# Reading a minibinder interface, substitution by substitution

The starting design is a helical minibinder of 77 residues that lays its third helix against a helix of its target, the UPF0235 protein F6A13_01600 from Acidithiobacillus. All structures and effects on binding described here are computed predictions, not laboratory measurements.

Target: MTSSETRPPYLRADGDDLYVRVHVQPGAKIDAIGGCHGDALKIRLRARPVDGAANTALSALLCATLRLKRQQITLVQGESARDKVLRISAAPTHVQTQLRKYAESAHSPALDREDR

Starting design: SNKEKEARKIIKEVEAEAKKKGKDPKDTKIVVEFIKAVGEGRELPMEKLIEYAIIAMILAESMGPVGERLLDFLFDN

A model of the two together, with the target as the first chain:
């Protein structure tokens, strides 16, 4: 009850779908998910922002870490921007819990800071 | 159990298609290791899981129906 009154800024539910705000840091030294950049969930990717490689890497990271099918993830905003909105269709109930854990992780930015 | 048998079948398909398409053998070896880990029910450290998933999804994009079966095996269970 008390925890349900705190609404994370990176996450919005709409029916069976989740909309997730992410800030992508491409060209990072590691691939990782954790922490926040403002109101968005922070994601670091080694992939460069060319050839769609960053968007493919983002999809793969989310499928692996959240146990989602590729078809469940749609980029709805920010195709060529670091700030993106993703729709996760038919999201299993564990996804919200796992995203909250990632956002609350006490990760410092990677040594290679790309979001200046 | 039968997950390991499925993994062995998919490994053969992936290796054959990767060779046919001239894919980097290092990437193919990583994807085969990922298939084995999933088939054996082994947990990978998060950093490796992410790396292997990215390499597998990129490789699968060039492999047609074999790529589709690979991704179904890795991610739809």
């Amino acid at each position: 009850m008390t925890s349900s009154e705190t609404r994370p800024p990176y996450l919005r539910a709409d029916g069976d779908d989740l909309y997730v705000r992410v800030h992508v840091q491409p060209g990072a030294k590691i691939d990782a998910i954790g922490g926040c950049h403002g109101d968005a969930l922070k994601i670091r990717l080694r992939a460069r922002p060319v050839d769609g490689a960053a968007n493919t890497a983002l999809s793969a990271l989310l499928c692996a870490t959240l146990r989602l099918k590729r078809q469940q993830i749609t980029l709805v905003q920010g195709e060529s921007a670091r700030d993106k909105v993703l729709r996760i269709s038919a999201a299993p109930t564990h996804v919200q819990t796992q995203l909250r854990k990632y956002a609350e992780s006490a990760h410092s930015p990677a040594l290679d800071r790309e979001d200046r | 159990s039968n997950k390991e048998k499925e993994a062995r079948k998919i490994i053969k398909e992936v290796e054959a298609e990767a060779k046919k398409k001239g894919k980097d053998p290092k990437d193919t070896k990583i994807v085969v290791e990922f298939i084995k880990a999933v088939g054996e029910g082994r947990e990978l450290p998060m950093e490796k899981l992410i790396e292997y998933a990215i390499i597998a999804m990129i490789l699968a994009e060039s492999m047609g129906p074999v790529g589709e079966r690979l991704l179904d095996f890795l991610f739809d269970n």

Target residues are always marked as such; all others belong to the binder. Leu49, Ala53 and Ile54 cover target Ala57, Ala60 and Ala64. Met46 and Ile50 lie toward target Thr65, while Met57 and Glu61 reach target Thr56. Near the binder's C-terminus, Phe75 meets target Cys63 and Ala64, and Asp76 touches target Lys69.

Each step modifies the baseline, the best design so far, and is judged against it.

## Step 1: Ala53 to Leu, Ile54 to Ser

Problem: Ala53 rests on target Ala60, and Ile54 on target Asp31, Ala57 and Ala60. What happens when one grows and the other shrinks?

Solution: The pair is expected to reduce affinity sharply, and the binder cannot be placed reliably. Leucine may crowd the helices while serine gives up hydrophobic contact.

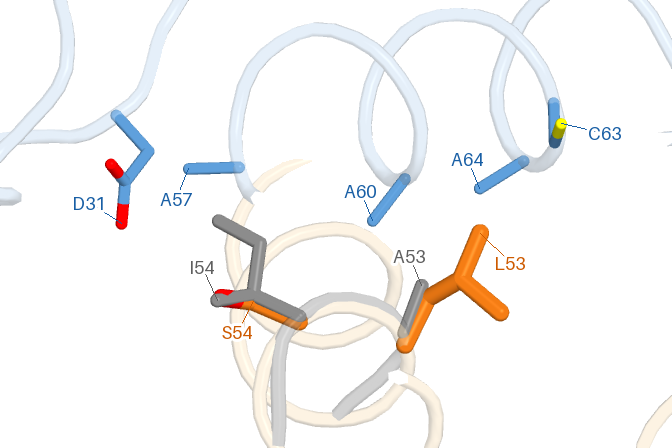
Ala53 to Leu and Ile54 to Ser, overlaid on the earlier pose, with old side chains gray, new ones orange and target residues, including Ala57 and Ala60, blue. These views use one predicted model apiece and draw its polar contacts as dashes; only those that persist from model to model count as bonds in the text.

## Step 2: Ile50 to Met, Ala53 to Trp

Problem: Ile50 nestles among target Asp31, Leu61 and Thr65. How does methionine fare there, with tryptophan facing target Ala60?

Solution: Predicted affinity falls steeply, with no dependable docking. Tryptophan probably needs far more room than alanine leaves, though either substitution could contribute.

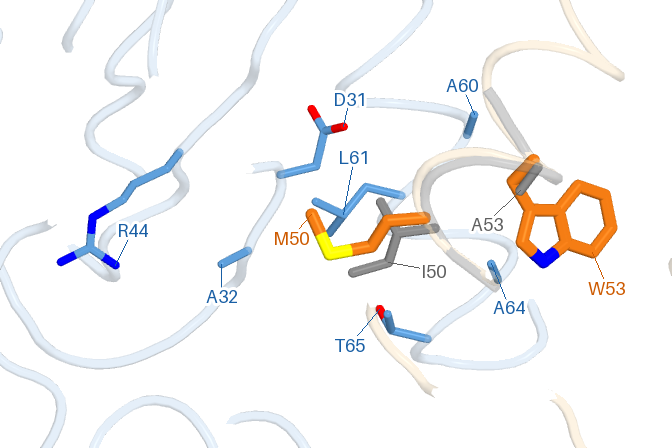
Ile50 to Met and Ala53 to Trp, overlaid on the earlier pose near target Ala60 and Leu61.

## Step 3: Ile58 to Met

Problem: Ile58, on helix 3, only grazes target Thr56. What does a longer, unbranched side chain do?

Solution: It is expected to enhance affinity, so Met58 joins the baseline. Methionine lies against target Ala53 and Thr56, apparently reaching methyl groups that the branched isoleucine cannot cover.

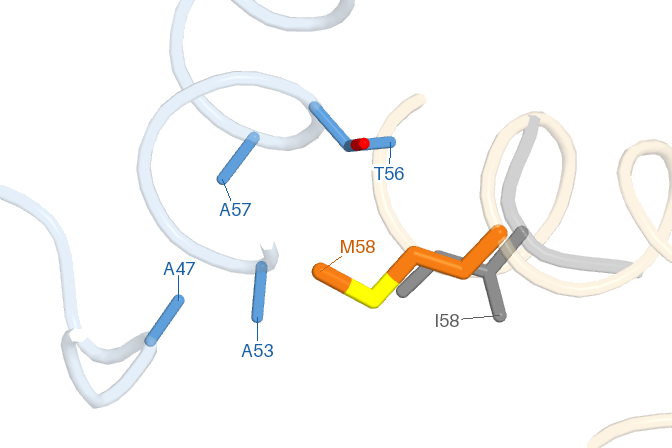
Ile58 to Met beside target Ala53 and Thr56.

## Step 4: Met46 to Gln, Ala53 to Ser

Problem: Met46 now brushes target Tyr102, and Ala53 still faces target Ala60. What if both turn polar?

Solution: Together they are expected to reduce affinity greatly, and the binding arrangement becomes uncertain. One possible cause is a serine hydroxyl buried without a partner.

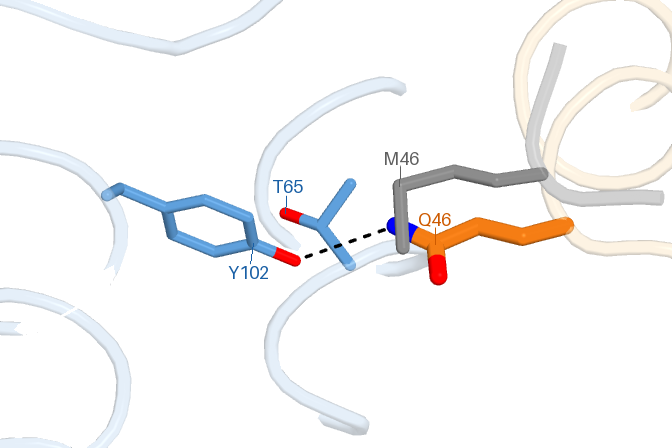
Met46 to Gln near target Thr65 and Tyr102.

## Step 5: Leu49 to Ser, Ala53 to Ser

Problem: These residues cover target Ala64 and Ala60, respectively. How do two serines compare?

Solution: Modelled affinity is far lower, and no clear complex emerges. Alanine side chains offer no hydrogen bonds, so the hydroxyls may shed water for little return.

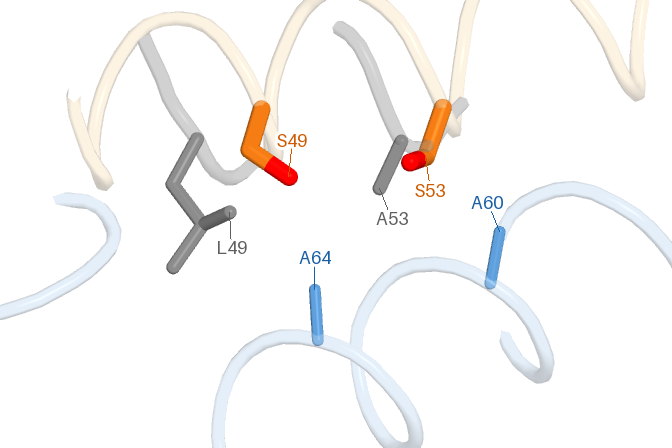
Leu49 to Ser and Ala53 to Ser opposite target Ala60 and Ala64.

## Step 6: Leu49 to Ala, Ile50 to Met

Problem: Leu49 touches target Ala64, and Ile50 touches target Asp31, Leu61 and Thr65. What follows if both change shape but stay nonpolar?

Solution: A large reduction in affinity is expected, with the binder's position unresolved. Shape seems to matter as well as hydrophobicity, but the two effects cannot be separated.

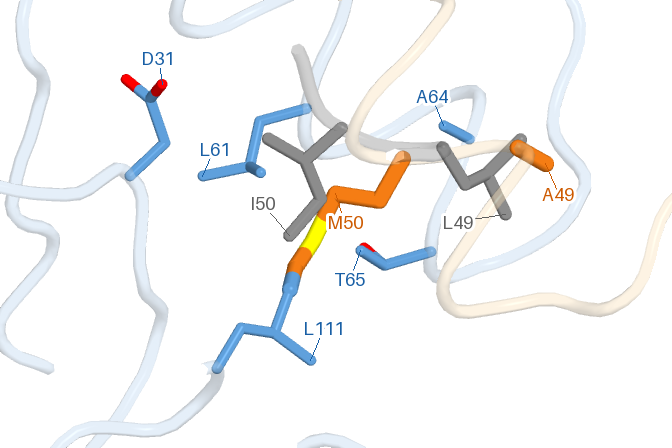
Leu49 to Ala and Ile50 to Met near target Leu61, Ala64 and Thr65.

## Step 7: Glu61 to Pro, Asp76 to Pro

Problem: Glu61 hydrogen-bonds to target Thr56, and Asp76, in the terminal loop, leans on target Lys69. What do prolines do here?

Solution: They are expected to reduce affinity severely, leaving no trustworthy placement. Proline lacks a backbone amide hydrogen and may distort helix 3 at position 61.

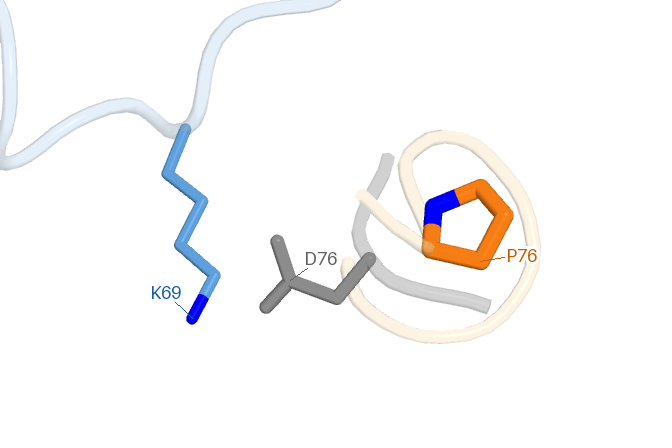
Asp76 to Pro beside target Lys69.

## Step 8: Ile54 to Leu, Phe75 to Ile

Problem: Ile54 sits against target Asp31, Ala57 and Ala60, while Phe75, on helix 4, now skims target Ala64 and Leu68. How do these hydrophobic swaps fare?

Solution: Computed affinity drops heavily, and the docking is unreliable. Leucine's different branching may fit poorly, or the aromatic ring may be missed.

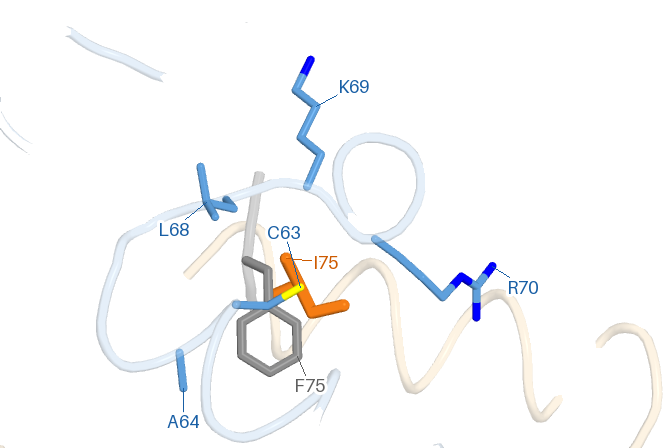
Phe75 to Ile near target Cys63, Ala64 and Leu68.

## Step 9: Ile55 to Thr, Met58 to His

Problem: Ile55, on helix 3, has no lasting target contact, whereas Met58 covers target Ala53 and Thr56. What does added polarity bring?

Solution: The pair is expected to reduce affinity greatly, with no settled binding mode. A rigid, polar histidine plausibly cannot follow the surface as methionine does.

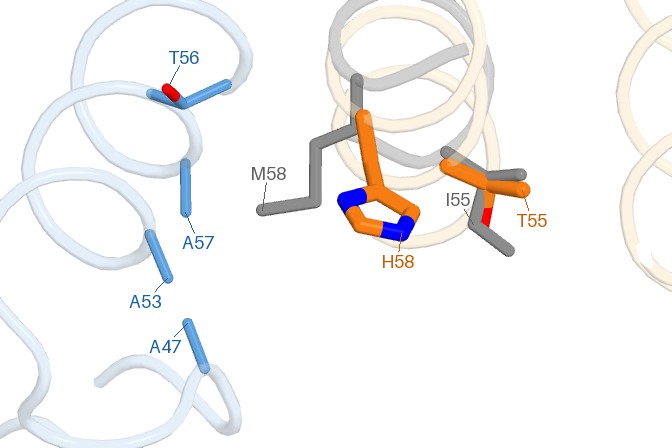
Ile55 to Thr and Met58 to His, with target Ala53 and Thr56.

## Step 10: Met58 to Ala, Glu61 to Phe

Problem: Both residues touch target Thr56, and Met58 also reaches target Ala53. What if bulk shifts from position 58 to 61?

Solution: Much lower affinity is predicted, and the complex is poorly defined. Losing both methionine's reach and glutamate's hydrogen bond may be responsible.

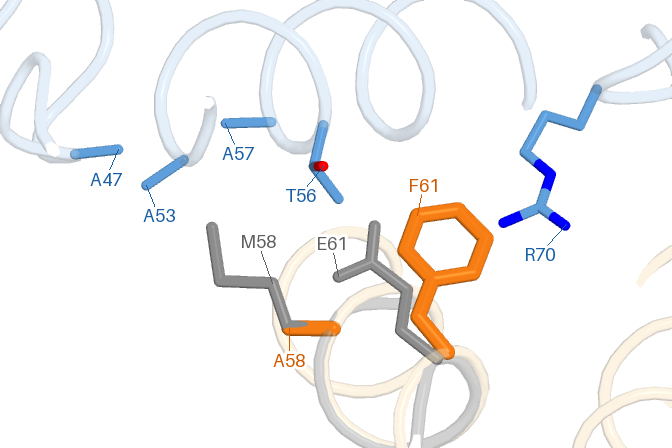
Met58 to Ala and Glu61 to Phe, overlaid on the earlier pose near target Ala53 and Thr56.

## Step 11: Met46 to Gln, Ile55 to Thr

Problem: Met46 lightly touches target Tyr102, and Ile55 has no regular target partner. How do these two familiar substitutions behave together?

Solution: They are expected to enhance affinity, and both enter the baseline. Gln46 hydrogen-bonds to target Tyr102, a plausible contributor, while Thr55 still makes no consistent contact. In hindsight, Ser53 and His58 are the likelier liabilities in steps 4 and 9.

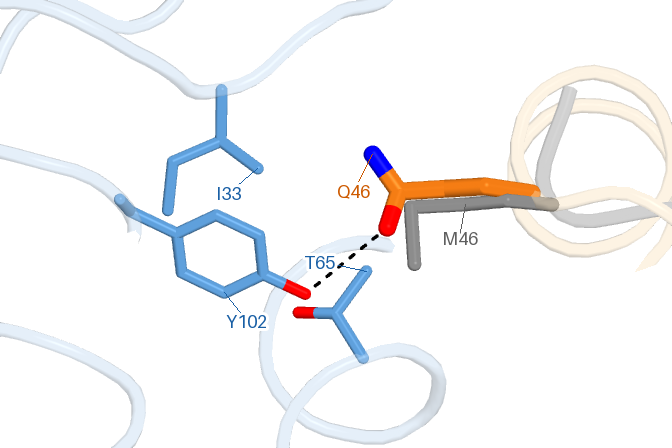
Met46 to Gln with target Ile33, Thr65 and Tyr102.

## Step 12: Asp27 to Asn, Glu61 to Lys

Problem: Asp27, on helix 2, lies outside the interface, and Glu61 hydrogen-bonds to target Thr56. What does a shift toward positive charge do?

Solution: Enhanced affinity is expected, and the baseline takes both substitutions. Asn27 stays off the target, and Lys61 rests on target Thr56 without the hydrogen bond. Phe75 and Asp76 leave target Ala64 and Lys69 for target Arg70, whose backbone hydrogen-bonds to Asp76. That rearrangement may help, as may positive charge near target Asp51.

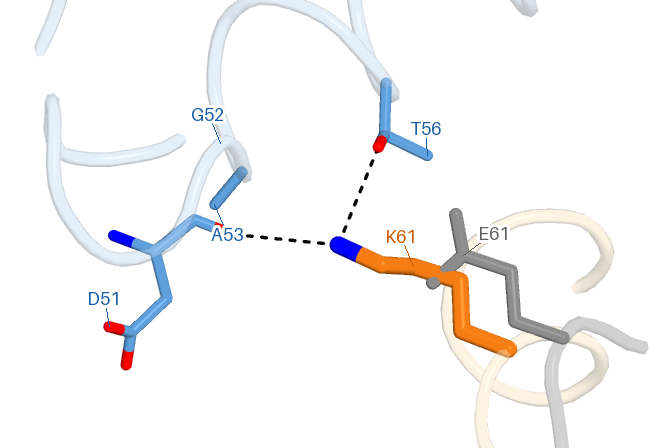
Glu61 to Lys near target Asp51 and Thr56.

## Step 13: Leu49 to Thr, Met57 to Tyr

Problem: Leu49 covers target Ala64, and Met57 spans target Thr56, Ser59, Ala60 and Arg70. How do threonine and tyrosine compare?

Solution: They are expected to reduce affinity sharply. Thr49 hardly reaches target Ala64, Tyr57 misses target Ser59, and Gln46 and Asp76 lose some packing too. A stiff ring may fit less closely than flexible methionine.

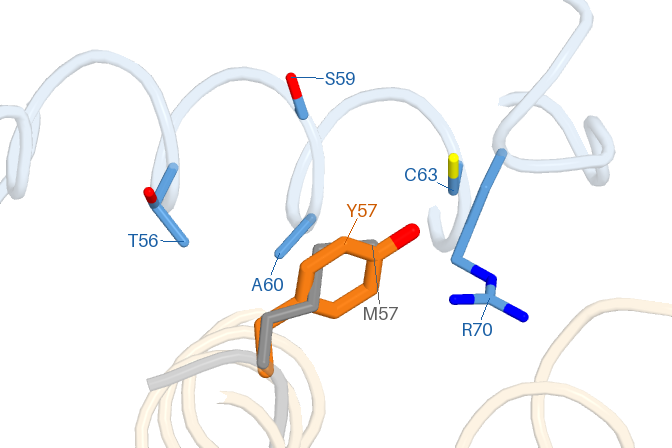
Met57 to Tyr among target Thr56, Ser59, Ala60 and Arg70.

## Step 14: Glu68 to Ile

Problem: In this baseline, Glu68 on helix 4 forms a salt bridge with target Arg70. What does a hydrophobic replacement do?

Solution: This substitution alone is expected to reduce affinity greatly. Ile68 finds no stable target contact, suggesting that the charge pair matters.

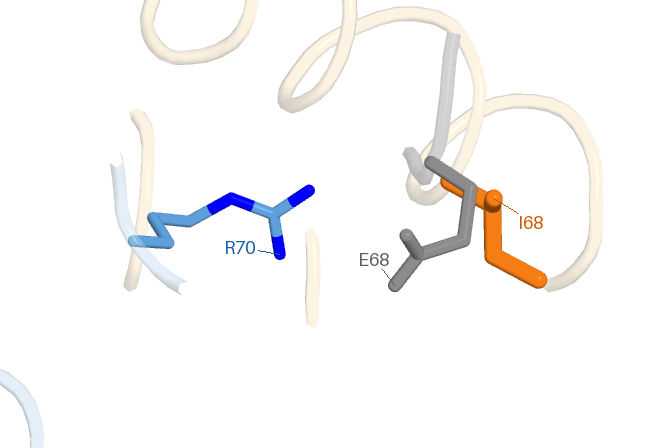
Glu68 to Ile beside target Arg70.

## Step 15: Leu71 to Asp, Phe75 to Trp

Problem: Both helix 4 residues lie against target Arg70, and Phe75 also meets target Cys63. What do another acid and a larger ring bring?

Solution: Predicted affinity falls far below the baseline's. Asp71 forms a salt bridge with target Arg70, and Trp75 touches target Cys63 and Ala64. However, Glu68 loses its bridge, and Gln46 loses target Thr65 and Tyr102. The new contacts apparently cost more than they return.

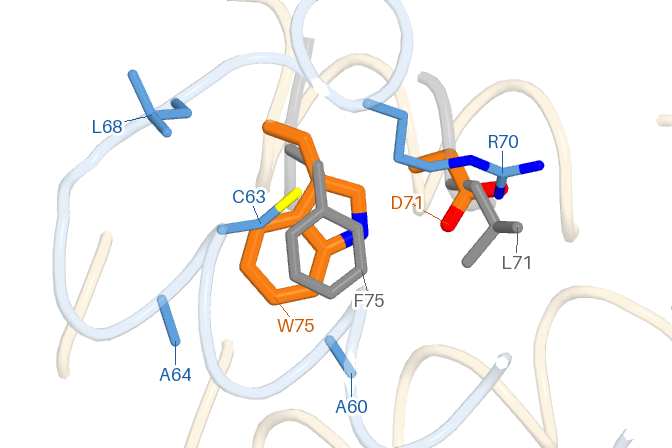
Leu71 to Asp and Phe75 to Trp near target Cys63, Ala64 and Arg70.

## Step 16: Ile50 to His, Met58 to Asp

Problem: Ile50 contacts target Asp31, Leu61 and Thr65, while Met58 now covers target Ala53, Thr56 and Ala57. How do polar replacements fare?

Solution: A steep reduction in affinity is expected, with no convincing bound arrangement. Both patches are largely nonpolar and probably repay the burial of polar groups poorly.

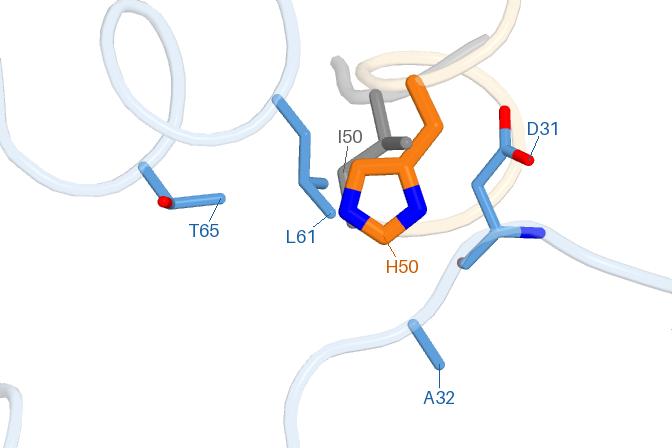
Ile50 to His among target Asp31, Leu61 and Thr65.

## Step 17: Leu49 to Gln, Lys61 to Gln

Problem: Leu49 rests on target Ala64, and Lys61 on target Thr56. What happens with glutamine at both?

Solution: Expected affinity is about unchanged, so the baseline stays. Gln49 grazes target Ala64 and Arg67, Gln61 hydrogen-bonds to target Thr56, and Glu43 gains a salt bridge with target Arg67. These polar contacts may offset the lost packing.

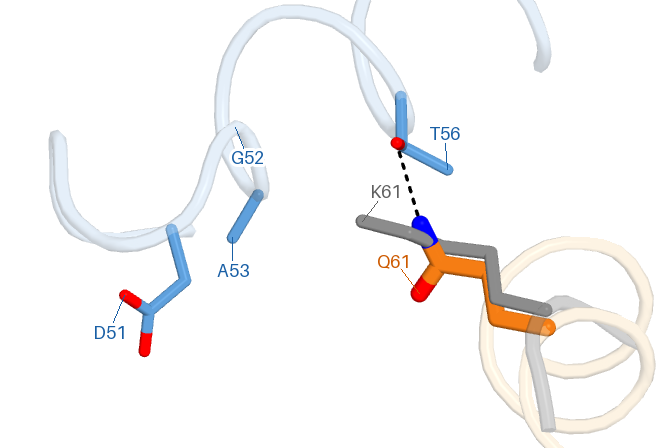
Lys61 to Gln near target Asp51 and Thr56.

## The resulting design

The best design comes from step 12 and carries Asp27 to Asn, Met46 to Gln, Ile55 to Thr, Ile58 to Met and Glu61 to Lys. Together these are expected to enhance affinity greatly over the start, and the interface is confidently predicted.

Final design: SNKEKEARKIIKEVEAEAKKKGKDPKNTKIVVEFIKAVGEGRELPQEKLIEYAITAMMLAKSMGPVGERLLDFLFDN

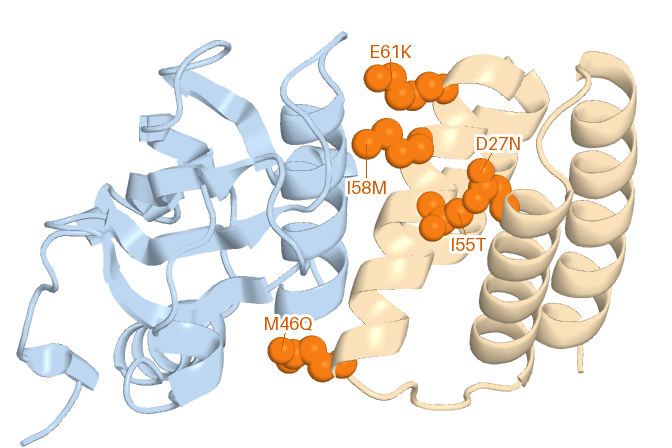
The final complex, with the target pale blue, the binder pale orange and substituted side chains as orange spheres.

## What this target wants

The predictions favor a closely fitted nonpolar face against the target's alanine-rich helix: tiny Ala53, branched Ile50 and Ile54, and flexible Met57 and Met58. Of these, only position 58 is tested alone. The ends accept polar residues, with Gln46 reaching target Tyr102 and lysine or glutamine at 61 meeting target Thr56. Position 49 takes leucine, or glutamine when paired with Gln61.

On helix 4 and the tail, the predictions favor surrounding target Arg70 with acidic Glu68, Asp72 and Asp76 and hydrophobic Leu71 and Phe75. They argue against removing the charge at 68 and, on the evidence of paired substitutions, against enlarging Ala53, making the central face polar or putting proline in helix 3.